Designing a minibinder against the Klausavirus minor tail protein

Target, the Klausavirus minor tail protein (possibly one domain of it): MKAKREPRTFDFRETYWGHNFSVHGVPTKKNPGKWKRGKFTGWTISTPRPQPGDRMIWQTKLGHIVAKITHVDPYRDPQDMAKVKGRILERVRE

Starting binder: QNLNMTKKEMEKFMKSLAKKKHKIQRQLRRIAKSGKKTKKKQKESKKLKEALKFLEDMQKIYQKAYFN

A model of the two together, with the target as the first chain:
């Protein structure tokens, strides 16, 4: 039985050297103009890289999004980059 | 733009982006030279091309700030 690790939160509302991202929706197969509800794919630059279970925050036009990372596919080189997938937990309006 | 960097730090950041691109481009060239077109190599190539596009997009965003 493993102790539960505390998930890390990657706050990308401000980006800078070694701390950056890009995200986009995941298209559906049946309706090409529509996105899978609450899902995202993206890329991160961070040290350490995210792990499944960690969270991301990013700025939107109307506020920000809090999301959970469910899958991480790291790049071998550069070592601070990863492709990520996840789901949106909250859309905060500001 | 979200700029928490001095001009010196921005120059270092831009050089670092170029360095990451060169590492990715080198890996893509290595796959092309191998001659093997396995599904694993095709997936690896696609993943590298996606990273290259991501880095290129970042360079465009930060280039304007660098030249002020």
């Amino acid at each position: 039985m493993k102790a539960k690790r505390e998930p890390r939160t990657f706050d990308f509302r401000e980006t800078y050297w070694g701390h950056n991202f890009s995200v986009h929706g995941v298209p559906t197969k049946k309706n090409p103009g529509k996105w899978k509800r609450g899902k995202f794919t993206g890329w991160t630059i961070s040290t350490p890289r995210p792990q499944p279970g960690d969270r991301m925050i990013w700025q939107t036009k109307l506020g920000h999004i809090v999301a959970k990372i469910t899958h991480v596919d790291p790049y071998r080189d550069p070592q601070d980059m990863a492709k990520v997938k996840g789901r949106i937990l909250e859309r905060v309006r500001e | 733009q979200n700029l928490n960097m001095t001009k010196k730090e921005m120059e270092k950041f831009m050089k670092s982006l170029a360095k990451k691109k060169h590492k990715i481009q080198r890996q893509l060239r290595r796959i092309a030279k191998s001659g093997k077109k396995t599904k694993k190599k095709q997936k690896e190539s696609k993943k590298l091309k996606e990273a290259l596009k991501f880095l290129e997009d970042m360079q465009k965003i930060y280039q304007k700030a660098y030249f002020n």

All structures and effects on binding described here are computed predictions, not laboratory measurements.

Design 1. Does swapping Ser16 to Asp in helix 1 and Lys47 to Phe in helix 2 make the starting binder better or worse? Result: A better predicted binder, which becomes the incumbent. Phe47 gives up lysine's salt bridge to target Asp73 and hydrogen bond to Pro74, but extends its packing from Asp73 and Tyr75 to Pro74 and Lys83. Binder Asp16 still rests on target Trp17, now joined by binder Lys12. Neither swap can be credited alone.

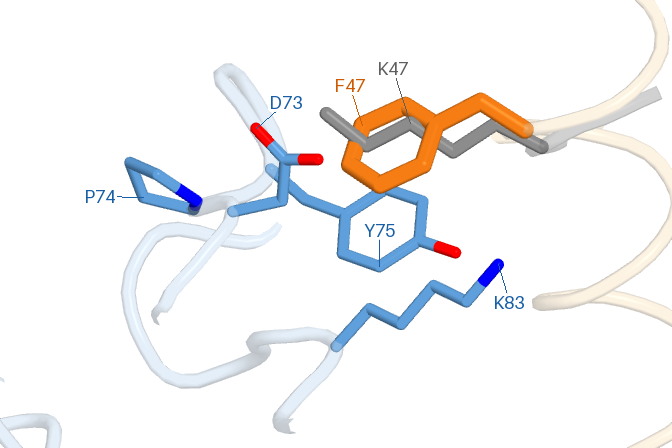
Lys47 to Phe beside target Asp73, Pro74, Tyr75 and Lys83, with the old side chain gray, the new orange and the target's residues blue. Throughout, dashed lines are the polar contacts of just the one model drawn; some don't hold up in repeat predictions, and the text doesn't count them.

Design 2. Is Ala51 to Gly, in helix 2, a gain-of-affinity swap? Result: Yes, predicted affinity improves, and the swap is kept. Alanine's packing against target Tyr75 gives way to a backbone hydrogen bond, and binder Ile24 also reaches that tyrosine. Removing the methyl group probably lets the ring settle closer.

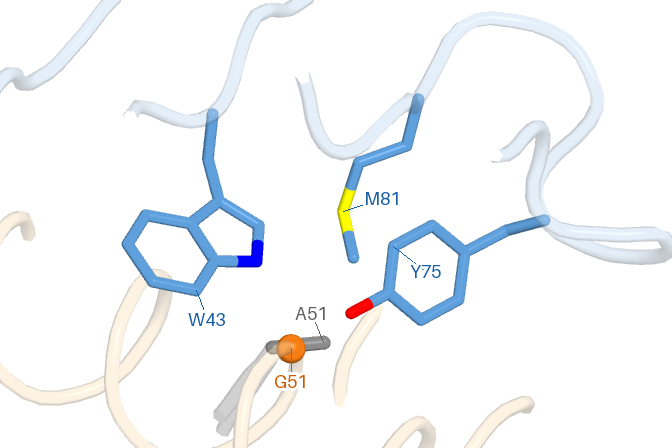
Ala51 to Gly with target Trp43, Tyr75 and Met81.

Design 3. Does swapping binder Lys20 to Asn and Leu48 to Val help or hurt? Result: It hurts predicted binding greatly, so the incumbent stays. Asn20, in helix 1, retains target Pro78 but loses Ile45 and the salt bridge to Asp80. In helix 2, Val48 only grazes target Tyr75. Both side chains may be too short.

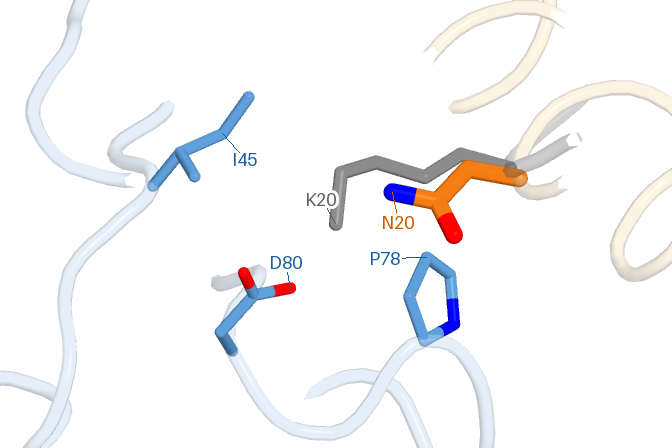
Lys20 to Asn with target Ile45, Pro78 and Asp80.

Design 4. Should Lys23 to Glu, in helix 1, bind worse than the incumbent? Result: No, it is predicted to bind about the same, and is not kept. A salt bridge to target Asp77 becomes a meeting of like charges, so the contacts do not readily explain this tolerance.

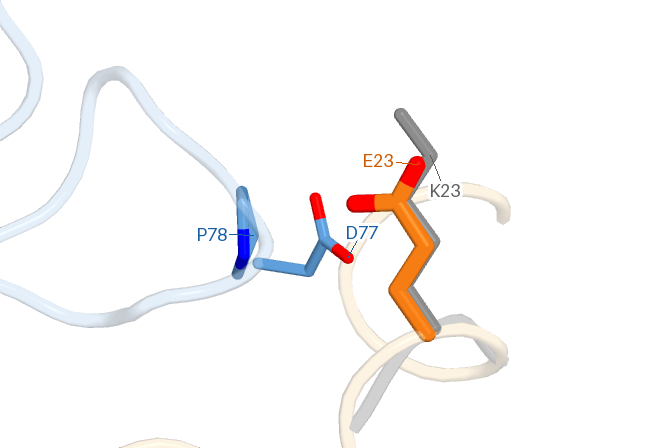
Lys23 to Glu with target Asp77 and Pro78.

Design 5. How does Asn4 to Leu, in the binder's opening loop, affect complex formation? Result: It is predicted to be unaffected, and the incumbent stands. Asparagine only brushes target Glu14 and leucine finds no lasting partner, so little seems to be at stake.

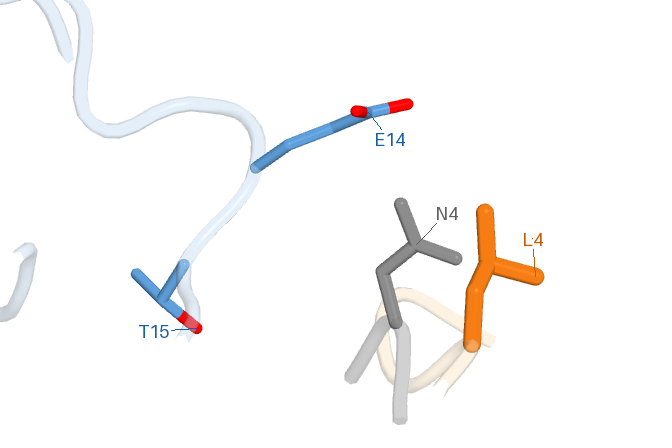
Asn4 to Leu with target Glu14 and Thr15.

Design 6. Do Asn2 to Lys in the loop and Met58 to Leu in helix 2 make a better or a worse binder? Result: Neither; predicted binding stays comparable, and both are set aside. Lys2 loses a hydrogen bond to the target's Arg13 backbone, while Leu58 keeps target Asn20 but leaves Ile45. New contacts elsewhere, including binder Ile24 with target Met81, may compensate.

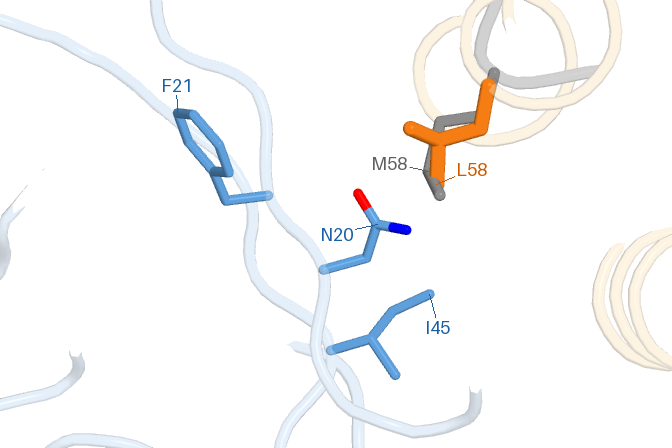
Met58 to Leu with target Asn20, Phe21 and Ile45.

Design 7. Does swapping binder Lys12 to Glu and Phe47 to Lys raise affinity? Result: No, predicted affinity is about unchanged, and the incumbent remains. Glu12, in helix 1, still lies against target Trp17. Lys47 packs less widely but recovers its salt bridge to target Asp73 and hydrogen bond to Pro74, suggesting that polar and aromatic contacts can both serve here.

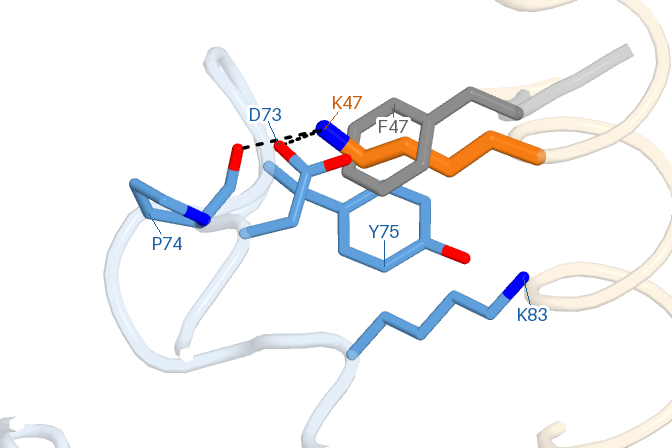
Phe47 to Lys with target Asp73, Pro74, Tyr75 and Lys83.

Design 8. Do Gln1 to Ser in the loop and Phe13 to Val in helix 1 help or hurt? Result: They help predicted binding, giving a new incumbent. Ser1 sheds only faint contacts, and the smaller Val13 still meets target Trp17. Binder Ile24, Phe54 and Tyr62 gain target Met81, Thr44 and Thr15 respectively, while binder Met58 leaves target Ile45. The helices may seat better, though either swap could be responsible.

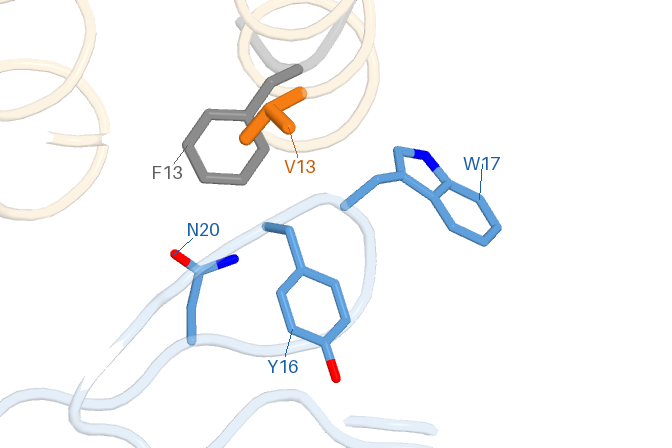
Phe13 to Val with target Tyr16, Trp17 and Asn20.

Design 9. Should Leu55 to Tyr, in helix 2, bind worse than the incumbent? Result: Yes, far worse in the prediction, and it is discarded. Leucine touches only target Met81, whereas tyrosine also reaches Ile45 and Pro78. The binder shifts, however, and its Lys12, Lys20 and Ile24 lose target Trp17, Ile45 and Tyr75 respectively. The ring is probably too bulky for this space.

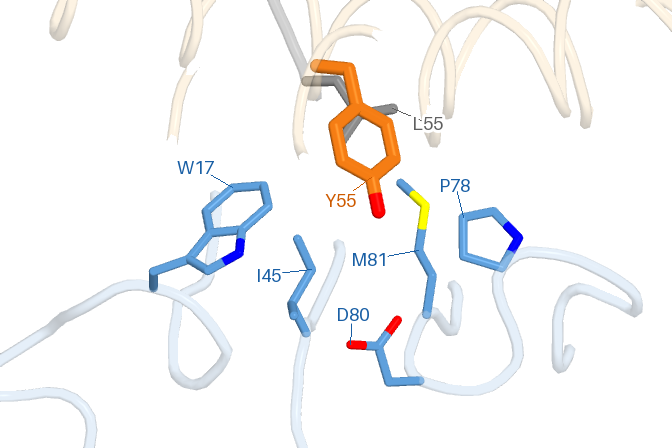
Leu55 to Tyr with target Trp17, Ile45, Pro78, Asp80 and Met81.

Design 10. What do the binder swaps Lys20 to Ile and Leu55 to Ile do to complex formation? Result: It is predicted to be disfavored, and neither is kept. Ile20 contacts target Trp17 and Pro78 but loses Ile45 and cannot form the Asp80 salt bridge. Binder Ile55 preserves the contact with target Met81, making the lost lysine the likelier cause.

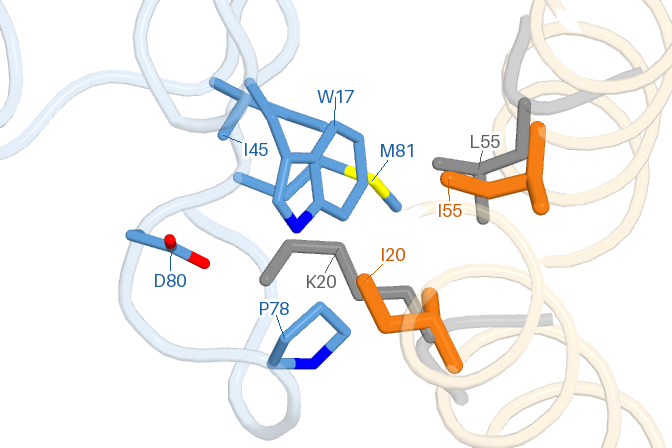
Lys20 to Ile and Leu55 to Ile with target Trp17, Ile45, Pro78, Asp80 and Met81.

Design 11. Does Lys12 to Ala make the binder better or worse? Result: Neither; it stays comparable in the model, and the incumbent holds. Alanine hardly reaches target Trp17, so the packing that lysine's long chain provides there appears dispensable.

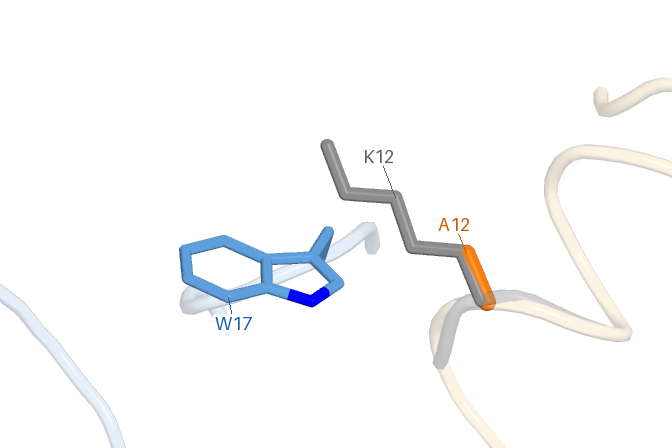
Lys12 to Ala with target Trp17.

Design 12. Do Lys20 to Trp in helix 1 and Phe54 to Leu in helix 2 bring a gain in affinity? Result: No, they reduce predicted affinity and are dropped. Trp20 packs broadly but forfeits the salt bridge to target Asp80. Binder Phe54 spans target Phe21, Ser22, Trp43, Thr44, Ile45 and Met81, of which leucine retains only Trp43. Either loss could outweigh the new packing.

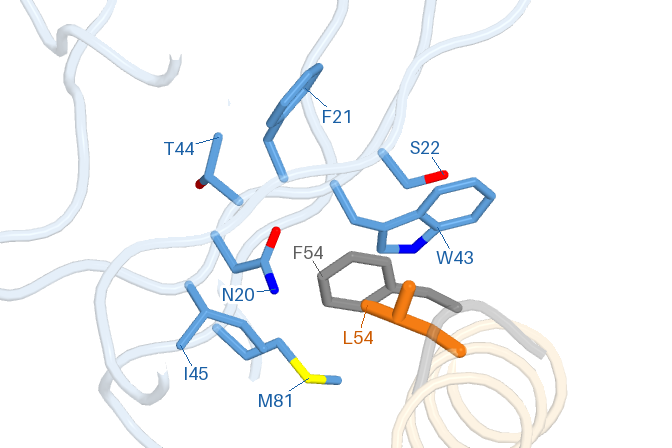
Phe54 to Leu with target Phe21, Ser22, Trp43, Ile45 and their neighbors.

Design 13. Do Gln27 to Lys in helix 1 and Phe47 to Ile in helix 2 help or hurt? Result: They hurt predicted binding, leaving the incumbent in place. Lys27 trades a hydrogen bond to the target's Asp77 backbone for possible repulsion from its Arg76. Binder Ile47 holds target Tyr75 but loses Asp73, Pro74 and Lys83. Both changes may contribute.

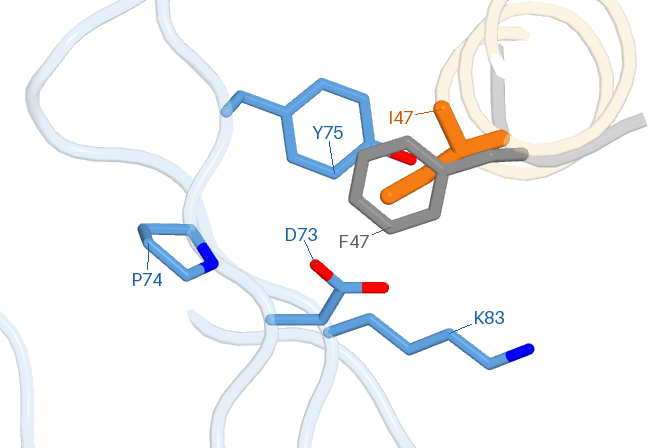
Phe47 to Ile with target Asp73, Pro74, Tyr75 and Lys83.

Design 14. Should a binder carrying Gln27 to Asn and Glu50 to Ile fare worse than the incumbent? Result: Yes, it is expected to bind far worse, and is set aside. The shorter Asn27 loses the hydrogen bond to target Asp77. In helix 2, Ile50 meets target His24, giving up glutamate's packing on Trp43 and salt bridge to Lys83. Losing both polar anchors plausibly explains the large drop.

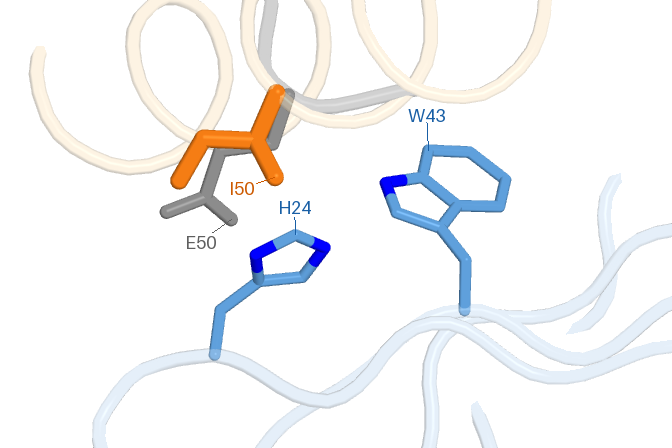
Glu50 to Ile with target His24 and Trp43, the old binder overlaid on the new pose.

Design 15. How do the binder swaps Ile24 to Pro and Glu44 to Arg affect complex formation? Result: It is predicted to be disfavored, so the incumbent stays. Pro24 keeps target Tyr75 and Pro78 but loses Met81, and binder Gln27 loses its hydrogen bond. Proline may distort helix 1. Position 44, in helix 2, gives up only a glancing contact with target Arg76.

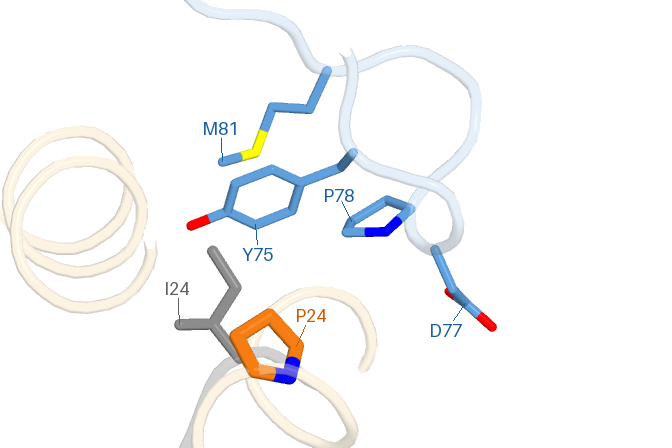
Ile24 to Pro with target Tyr75, Asp77, Pro78 and Met81.

Design 16. Is the binder better or worse with Leu55 to Ala? Result: Neither; modelled binding is comparable, and leucine is retained. Alanine loses target Met81, which binder Lys20 now touches. Set beside the tyrosine design, this suggests that position 55 tolerates spare room more readily than extra bulk.

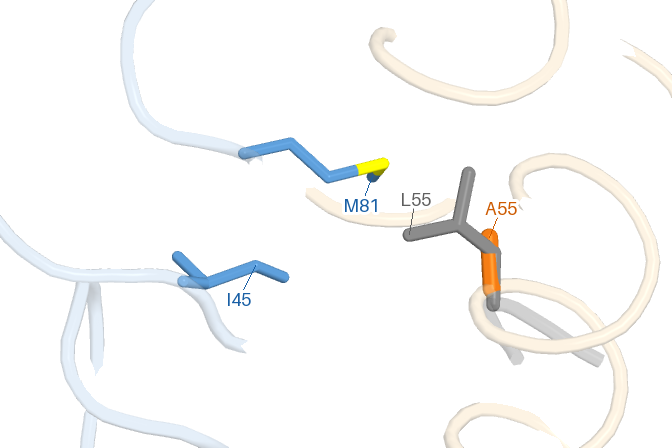
Leu55 to Ala with target Ile45 and Met81.

Design 17. Does swapping binder Leu17 to Val and Phe54 to Leu improve affinity? Result: No, predicted affinity falls, and neither is carried forward. Val17, in helix 1, exchanges a faint touch on target Ile45 for packing against Trp17. Binder Leu54 again keeps only target Trp43. This repeated loss suggests that a broad aromatic ring suits the target's strands.

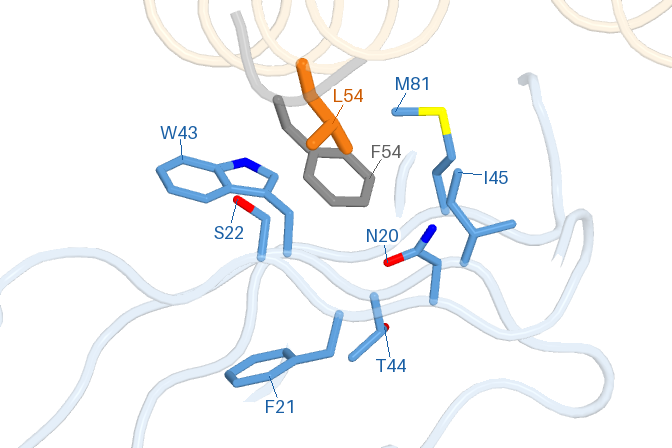
Phe54 to Leu with target residues including Phe21, Trp43, Ile45 and Met81.

Design 18. Do the binder swaps Lys20 to Asp and Glu50 to Lys help or hurt? Result: They hurt predicted binding severely, and the incumbent stands. The old residues form salt bridges with target Asp80 and Lys83, so reversing both charges probably creates repulsion. The model cannot place this binder reliably, leaving its contacts unknown.

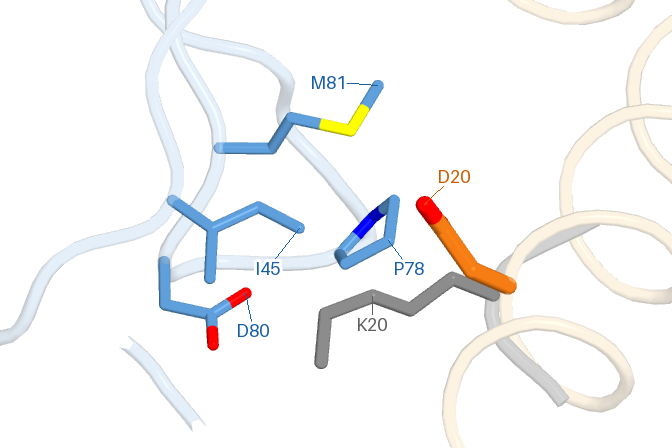
Lys20 to Asp, overlaid on the earlier design's pose, with target Ile45, Pro78, Asp80 and Met81.

Design 19. Should a binder with Leu3 to Ile and Lys12 to Asn bind worse than the incumbent? Result: No, about the same by prediction, and it is not adopted. Loop position 3 skims target Thr15 either way. Binder Asn12 scarcely meets target Trp17, again suggesting that lysine's packing there matters little.

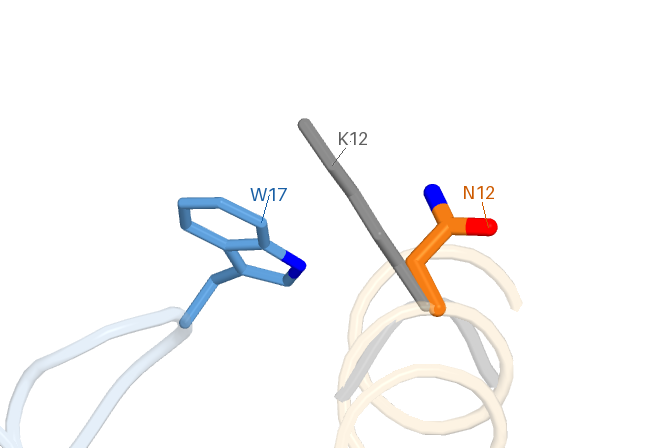
Lys12 to Asn with target Trp17.

The best overall is design 8, which carries Gln1 to Ser, Phe13 to Val, Ser16 to Asp, Lys47 to Phe and Ala51 to Gly. It is predicted to bind far better than the starting binder, with a confidently modelled interface.

Final binder: SNLNMTKKEMEKVMKDLAKKKHKIQRQLRRIAKSGKKTKKKQKESKFLKEGLKFLEDMQKIYQKAYFN

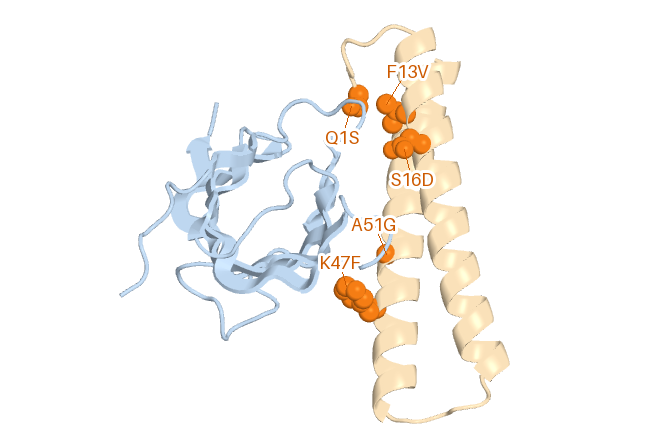
The final complex, with the target pale blue, the binder pale orange and side chains that differ from the start as orange spheres.

The predictions favor a binder with an aromatic ring at position 54, covering the target's strands around Trp43, and complementary charges at positions 20 and 50: lysine for target Asp80 and glutamate for target Lys83. They also favor binder Gln27 for reaching the target's Asp77 backbone, and the hydrophobic binder Ile24 against target Tyr75, Pro78 and Met81. These preferences are all inferred from paired swaps. A single swap supports glycine at binder position 51, next to target Tyr75, while either phenylalanine or lysine appears to suit binder position 47.

The binder's opening loop and its positions 12, 23 and 58 seem tolerant of the swaps tried. The predictions argue against a bulky ring at binder position 55 and, less directly, against proline at 24, lysine or asparagine at 27, leucine at 54, and removing or reversing the charges at 20 and 50.